Antibody Fv designs against an InsO family transposase

The starting design was an antibody Fv set against a helix and the neighboring strands and loops of an InsO family transposase protein from Paracoccaceae. Every structure and outcome here reflects a computational prediction, and none came from an experiment. Residues are numbered sequentially along each chain.

Target sequence: MVLPDGPNQRWSLDFVSDALTDGRRFRILAVVDDFSRENLVLVADTSLSGHRVARELDKVTAERGMPKTIVSDNVLCAE

Starting design: VH: QVQLQQPGAELVKPGASVKLSCKASGYVFTVSAMHWVKQRPGRGLEWIGRIFPYIGQTAYNEKFKSKATLTVDKPSSTAYMALSSLTSADSAVYYCARTDIFEPDRHLYWGQGTTLTVSS VL: QAVVTQESALTTSPGETVTLTCRSSTGAVTTSNYANWVQEKPDHLFTGLIGGTSHRFPGVPARFSGSLIGDKAALTITGGQTEDEAIYFCALRYSSTWVFGGGTKLTVL

A model of the two together, with the target as the first chain:
Amino acid sequence: MVLPDGPNQRWSLDFVSDALTDGRRFRILAVVDDFSRENLVLVADTSLSGHRVARELDKVTAERGMPKTIVSDNVLCAE
Amino acid sequence: QVQLQQPGAELVKPGASVKLSCKASGYVFTVSAMHWVKQRPGRGLEWIGRIFPYIGQTAYNEKFKSKATLTVDKPSSTAYMALSSLTSADSAVYYCARTDIFEPDRHLYWGQGTTLTVSS
Amino acid sequence: QAVVTQESALTTSPGETVTLTCRSSTGAVTTSNYANWVQEKPDHLFTGLIGGTSHRFPGVPARFSGSLIGDKAALTITGGQTEDEAIYFCALRYSSTWVFGGGTKLTVL
């Protein structure tokens, strides 16, 4: 595996699921720069729609610029 | 409802190029990868490539790198696959298919396919 | 270039359990290959069944399950039905690309 040579080359995009103390499930959208290991986005909500994900990406790309690559674990199928 | 609309058929001559379309609706186009798949009669399925519309990032099956070019038009929520230097081996049904990694209704949705006939 | 191999054809009967397999030419299939299973019925009707090795898509009957068995990905149909007669494709991810198997024609007699 070849790591990126600097920031804004490759971002990893993941969902993490967990539960609140009242039993409701929530999801965390995490976007990480693979070089710096910085959490560019870390958002928790009981619902993370495609619209919300697009807005969060718009925010971080407006601040940091576009990465060359975004990777995720599910090209044909998500979890 | 998620829909992937593809033209039913295209007839083209050998040596020409064609640009196949896949118009998406019912989901956020920019944050779902779009895949393209080739099916020839009796030969199963071949993955051609995919594009992530947000940044236009592509990945291709090595077999198709010199044949296919994937693009998107984000405002119209339309994915395109251009096929060049067409031969009879390119005659096939071509599908777009999308998967969602964010929504609770994580489905793999397929278009109805475009039948491409390359004939003199 | 990786080759993904499936049984060409299998025959089962209503109520029986049948397992379709998906082998990689590069070695053991693992969860990092994110095995997908897709069903094709007549007139090019494609339906996603399983993704990420074992995740059943919403609306897919519970009789369909995905797993790893030995060095292969597997689709198991527990208590198969006549409407399950179809062609089943697996797809395996290799880094950023995907390779389909040749498909298994399942006949239910």

Heavy-chain V28 and V31 in CDR-H1 lay on the target helix around G50, H51 and A54. In CDR-H2, Y54 packed against target L57 and M66 and hydrogen-bonded to D58, T61 and the helix backbone, while F52, I55 and Q57 covered the target strand at T69 and I70. In CDR-H3, F102 met target L13, F15 and V53, and E103 reached S49 and G50. The target loop from D73 to C77 rested against heavy-chain H35, T99 and I101 and light-chain Y34, F57 and W98.

Each design was made from the best one so far, called the parent, and compared with it.

The first design paired heavy-chain I55K with light-chain W98L. I55 had packed on target T69 and I70, and W98 on V75 and L76. Its predicted association with the target was strongly disfavored relative to the parent. No reliable pose emerged. A charge at one largely nonpolar contact and a smaller side chain at another could each have been responsible.

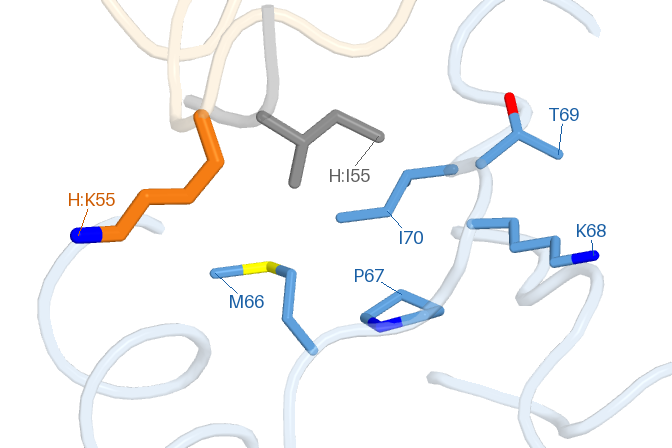
Heavy-chain I55K beside target M66 to I70, with the old side chain in gray, the new one in orange and target residues in blue. In every panel, a dashed line is a polar contact in that particular model; the text follows the consensus of the predictions, so the two can differ.

Heavy-chain V31E came with light-chain N36K. V31 had rested on target G50 and A54, while N36 only grazed L76 and C77. The pair seemed, in the model, highly unfavorable to binding. The Fv could not be placed with confidence, perhaps because both mutations brought charge to surfaces with little to compensate it.

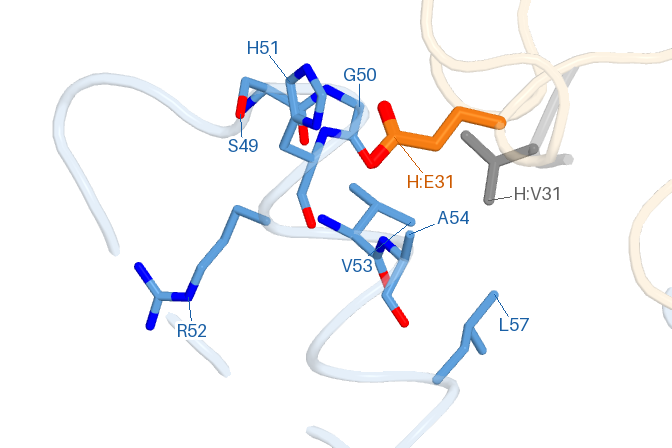
Heavy-chain V31E, laid onto the parent's pose, near target G50, V53 and A54.

Heavy-chain V31F/T99E changed the same valine along with a threonine that packed on target L76 and C77. Against the target, this form was predicted to perform far worse than the parent. Its position was uncertain. Phenylalanine may have crowded the helix, or glutamate may have been a poor partner for leucine and cysteine.

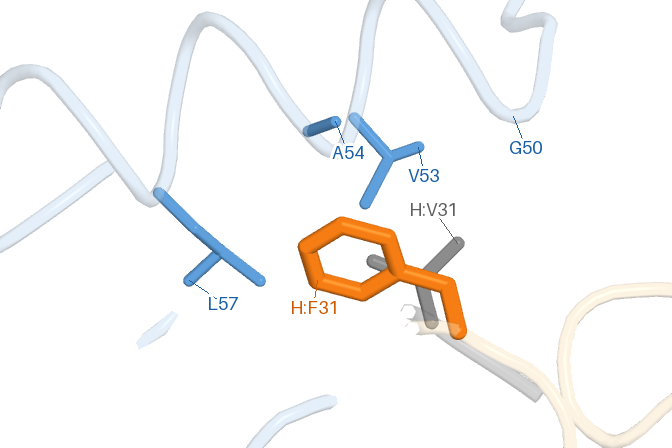
Heavy-chain V31F with target G50, V53, A54 and L57.

Heavy-chain Y54Q was combined with light-chain G52V. Y54 had packed and hydrogen-bonded around target L57, D58, T61 and M66, whereas G52 had no lasting contact. Modelled association was heavily disfavored compared with the parent, and no dependable arrangement was found. Glutamine can hydrogen-bond but lacks tyrosine's broad ring, although the added light-chain bulk could also have mattered.

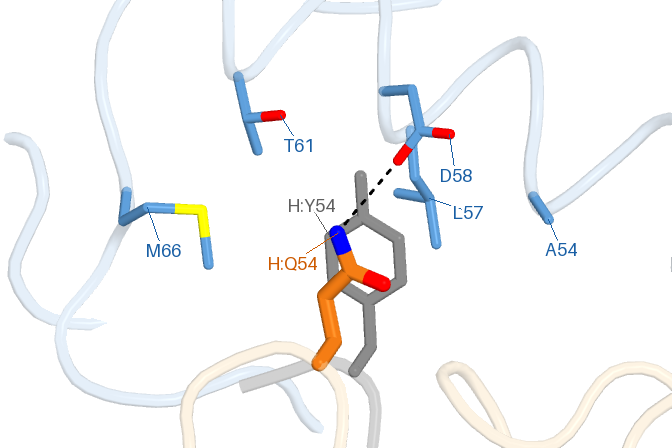
Heavy-chain Y54Q with target L57, D58, T61 and M66.

Heavy-chain Y54I/R106K replaced that tyrosine and a CDR-H3 arginine with no persistent target contact. These mutations appeared very unfavorable to predicted binding. The complex had no well-defined geometry. Isoleucine offers nonpolar surface but no side-chain hydrogen bonds for target D58 and T61, a plausible cost.

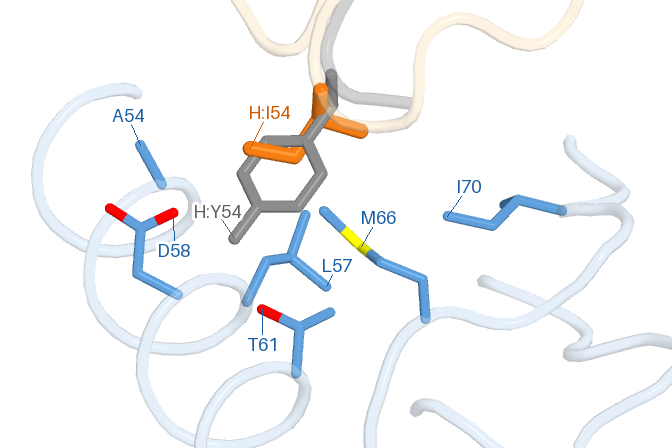
Heavy-chain Y54I near target L57, D58, T61 and M66.

Heavy-chain Y54I was next joined by light-chain W98Y, at the tryptophan lying on target V75 and L76. The computed performance was far below the parent's, again without a trustworthy pose. The shared Y54I was a likely contributor, but the smaller light-chain ring was not tested separately.

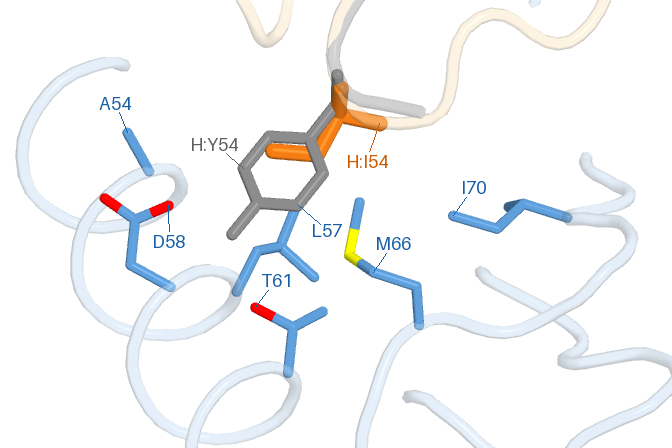
Heavy-chain Y54I among target A54, L57, D58, T61, M66 and I70.

Heavy-chain V28P/R106Q altered the valine on target G50 and H51 and the arginine that made no regular contact. For this binder, predicted association was favored over the parent, and it became the new parent. P28 kept the valine's contacts, and Q106 brushed target N74 and V75. Proline may have stiffened CDR-H1, or a neutral amide may have suited the target loop; the small contact changes did not settle it.

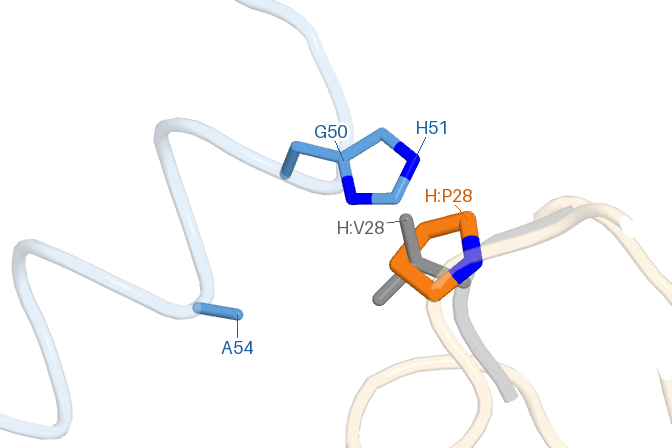
Heavy-chain V28P with target G50, H51 and A54.

Heavy-chain R50K was paired with light-chain Y34L. In the new parent, R50 hydrogen-bonded to the backbone of target C77 and packed on A78, and Y34 lightly touched D73. The mutations seemed unfavorable to modelled binding. The pose shifted, K50 made no sustained contact and L34 only skimmed target V75, though heavy-chain F52 gained packing on I70. Lysine kept the charge but apparently could not replace arginine's interactions.

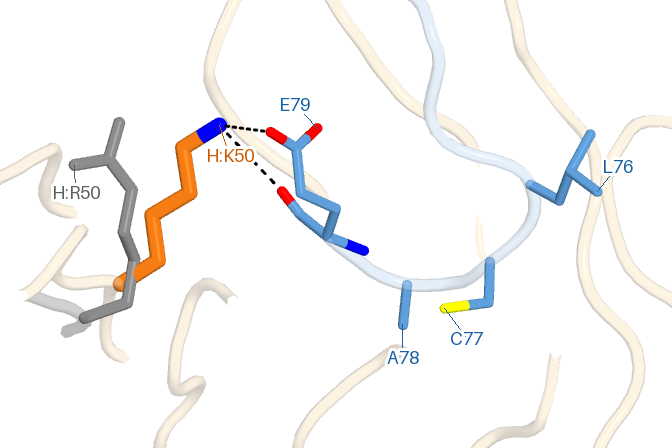
Heavy-chain R50K beside target L76, C77, A78 and E79.

Heavy-chain Y27L/P28I changed a tyrosine without consistent target contact and the proline on target G50 and H51. This form was predicted to do much worse than the parent. I28 touched the same residues and L27 stayed clear, but the pose moved. Heavy-chain Y54 lost its packing on target T61 and Q57 its hydrogen bond to I70, while the gains included a salt bridge from light-chain R93 to target D73. Y27 may have supported the shape of CDR-H1.

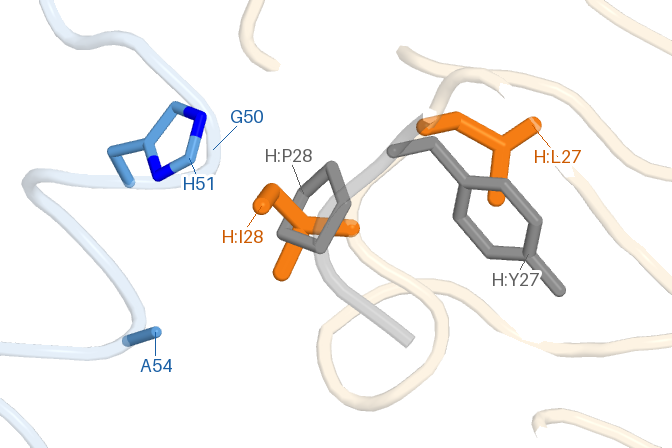
Heavy-chain P28I and Y27L near target G50, H51 and A54.

Heavy-chain Y54K/I101S replaced the tyrosine on the target helix and an isoleucine whose backbone hydrogen-bonded to target N74. Association was computed to be sharply disfavored relative to the parent. No convincing placement resulted. Serine could in principle keep a backbone bond, so lost nonpolar bulk at either site was a possible cause.

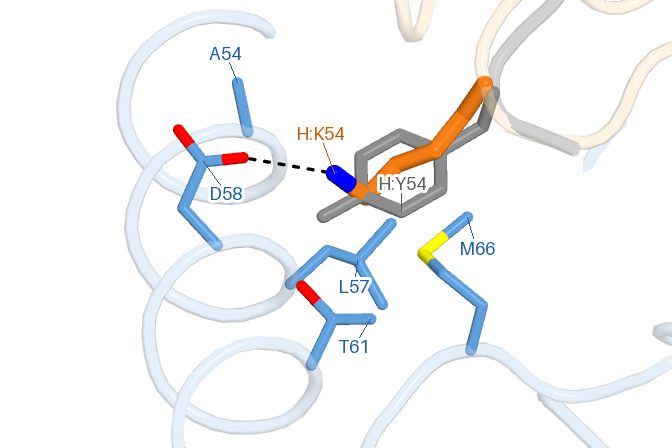
Heavy-chain Y54K with target L57, D58, T61 and M66.

Heavy-chain R50L/Y54G removed the arginine at target C77 and A78 and the whole tyrosine side chain at L57, D58, T61 and M66. In the parent's setting, this appeared unfavorable to predicted binding. L50 packed on target L76, and heavy-chain V31 and Q57 gained packing on V53 and L76 respectively, but G54 scarcely reached M66. The new packing probably could not repay the lost hydrogen bonds and ring contacts.

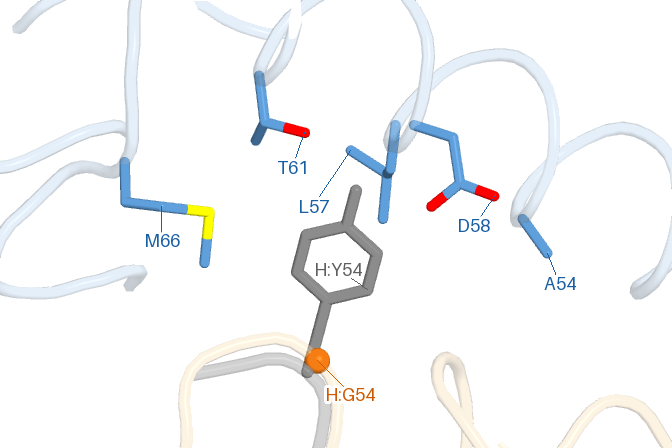
Heavy-chain Y54G with target A54, L57, D58, T61 and M66.

Heavy-chain R50S/Y54R changed the same pair of contact residues. Against the target, it was predicted to perform on a par with the parent, which was retained. R54 formed a salt bridge with target D58, hydrogen-bonded to the A54 backbone and packed on L57, while S50 met L76. Heavy-chain V31 and F52 also gained packing on target V53 and I70. Arginine's flat, hydrogen-bonding end may have stood in for tyrosine in a way that lysine's could not, although the accompanying mutations differed.

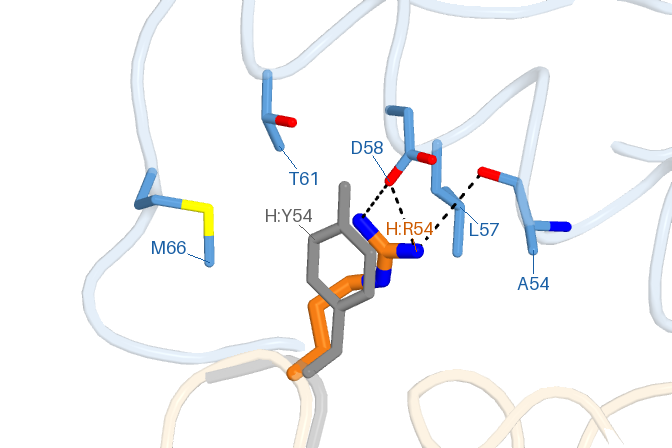
Heavy-chain Y54R near target A54, L57 and D58.

Heavy-chain P28V/F102I restored the original valine at target G50 and H51 and replaced a phenylalanine that by then only grazed F15, R27, V53 and N74. Modelled association was favored over the parent, so this design was carried forward. V28 kept the helix contacts, and I102 packed on target F15, S49 and V53. Heavy-chain V31 and F52 gained packing on target V53 and I70, and light-chain Y34 a hydrogen bond to N74. The compact isoleucine probably seated better than the ring, and proline was evidently dispensable.

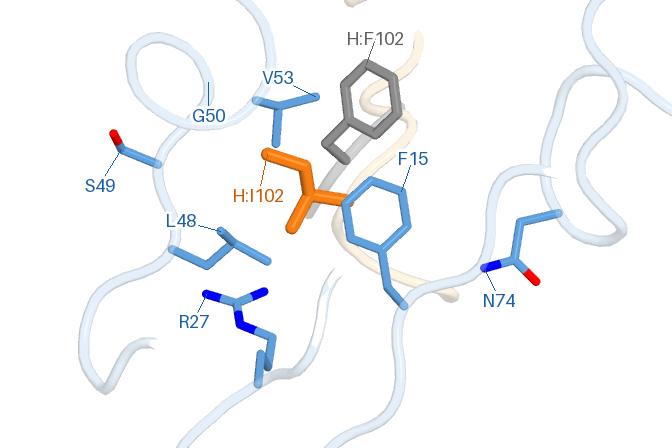
Heavy-chain F102I with target F15, R27, S49, V53 and N74.

Heavy-chain Y54Q/I101L changed the tyrosine at target L57, D58, T61 and M66 and the isoleucine now packing on F15 and V75. The combination seemed severely unfavorable to computed binding. No credible pose was obtained, as with the earlier Y54Q design. Losing the ring was the likelier cause, though leucine's different branching could have contributed.

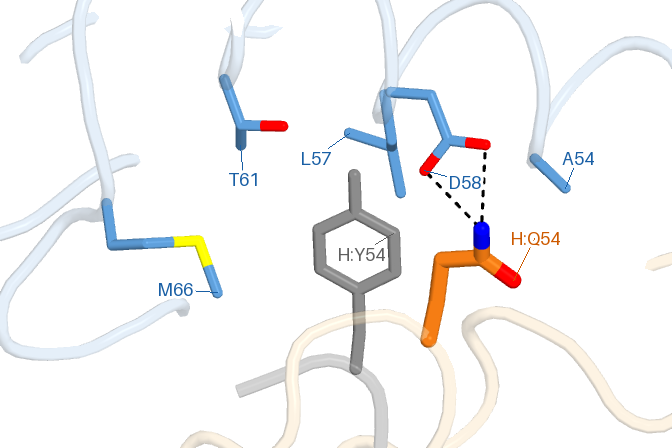
Heavy-chain Y54Q beside target A54, L57, D58, T61 and M66.

Heavy-chain A33R/I55M lengthened an alanine just touching target V75 and the isoleucine on T69 and I70. This form was expected to perform worse than the parent. R33 hydrogen-bonded to the backbone of target S72, both it and heavy-chain R50 formed salt bridges with D73, and M55 packed on target M66 and I70. However, heavy-chain F52 traded target L76 for S72, Y54 lost M66 and Q57 lost T69. The longer side chains may have displaced useful CDR-H2 packing.

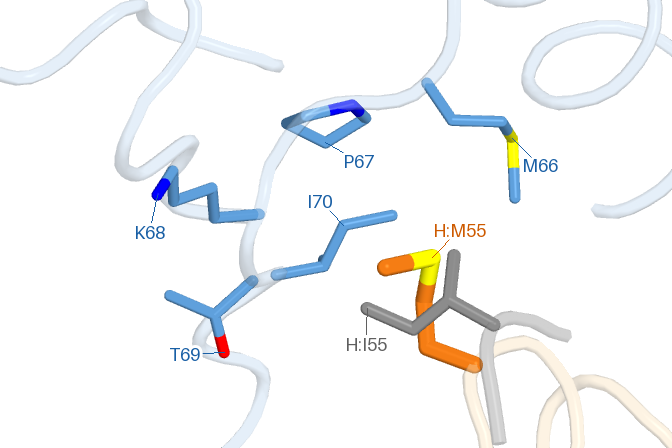
Heavy-chain I55M with target M66, T69 and I70.

Heavy-chain I101F/I102Y put rings in place of the isoleucines on target F15 and V75 and on F15, S49 and V53. Predicted association was disfavored relative to the parent. F101 packed on target L13, F15 and V53, Y102 on F15, G50 and V53, and their backbones hydrogen-bonded to N74 and R27 respectively. Elsewhere, heavy-chain F52 lost target I70, E103 lost a salt bridge with R27, and light-chain Y34 lost its bond to N74. The extra bulk possibly compromised the surrounding fit.

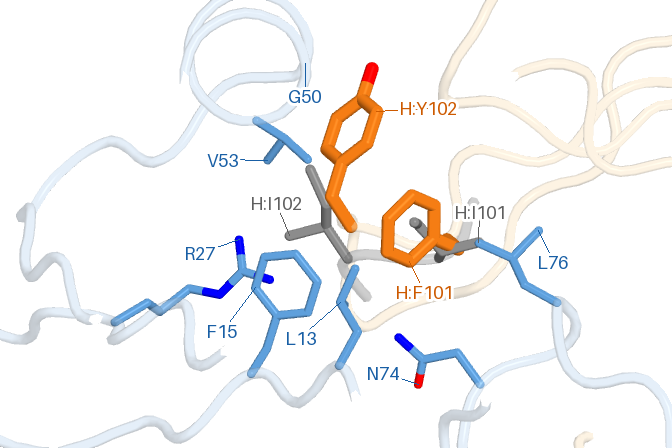
Heavy-chain I102Y and I101F among target L13, F15, R27, V53 and N74.

Heavy-chain I55V/D100Y shortened the isoleucine on target T69 and I70 and replaced an aspartate at the edge of V75. The pair appeared favorable to predicted binding and was kept. V55 held on to target I70, while Y100 only brushed G50, N74 and V75. Heavy-chain A33 and F52 gained packing on target V75, and I101 on L13, although V31 and I102 lost V53 and E103 lost its salt bridge with R27. Removing a charge near V75 or trimming position 55 may have let the loops settle closer.

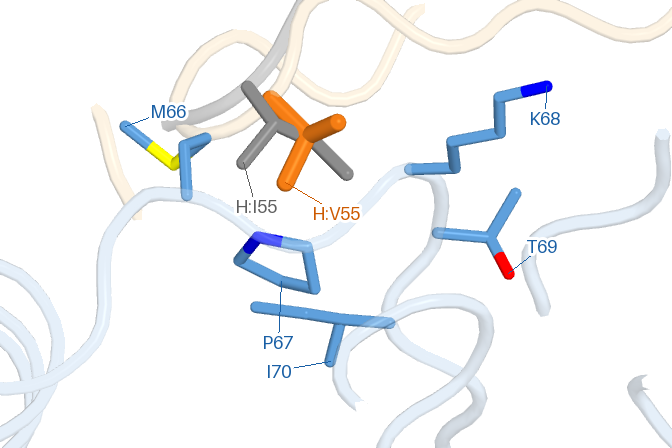
Heavy-chain I55V beside target M66 to I70.

That design was the best overall. It carried heavy-chain I55V/D100Y/F102I/R106Q and was predicted to bind far better than the start, with moderate confidence in its interface.

Final design: VH: QVQLQQPGAELVKPGASVKLSCKASGYVFTVSAMHWVKQRPGRGLEWIGRIFPYVGQTAYNEKFKSKATLTVDKPSSTAYMALSSLTSADSAVYYCARTYIIEPDQHLYWGQGTTLTVSS VL: QAVVTQESALTTSPGETVTLTCRSSTGAVTTSNYANWVQEKPDHLFTGLIGGTSHRFPGVPARFSGSLIGDKAALTITGGQTEDEAIYFCALRYSSTWVFGGGTKLTVL

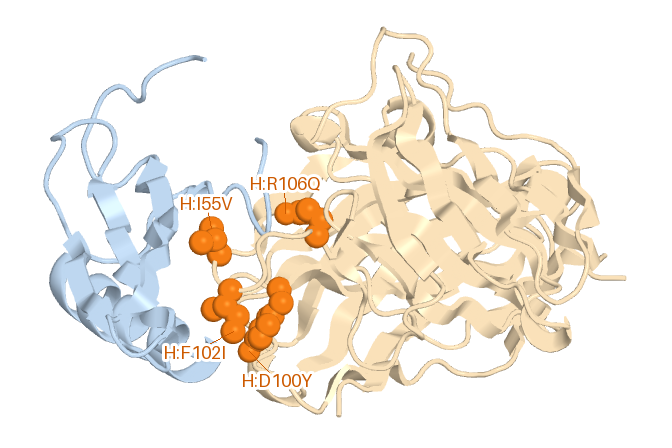
The whole final complex, with the target in pale blue, the binder in pale orange and side chains that differ from the start as orange spheres.

For this target, the predictions favored a heavy-chain residue at position 54 that could both pack on target L57 and bond to D58. Tyrosine did so, and arginine matched it alongside R50S. They also favored compact nonpolar heavy-chain side chains: V28 and V31 on the target helix at G50, H51 and A54, V55 on target I70, and I101 and I102 over target L13, F15 and V53. Heavy-chain F52 supplied a ring against target I70 and V75, with A33 and R50 packing on V75 and L76. Polar groups were well placed where they met target backbone, with heavy-chain Q57 at I70, Q106 at D73 and N74, and light-chain R93 at D73.

Since mutations came in pairs, individual effects remained inferences. The predictions argued against glutamine, isoleucine, lysine or glycine at heavy-chain 54, charge or bulk at 31, longer side chains at 33 and 55, rings at both 101 and 102, and replacing light-chain W98. New salt bridges to target D73 did not make up for disturbed CDR-H2 packing.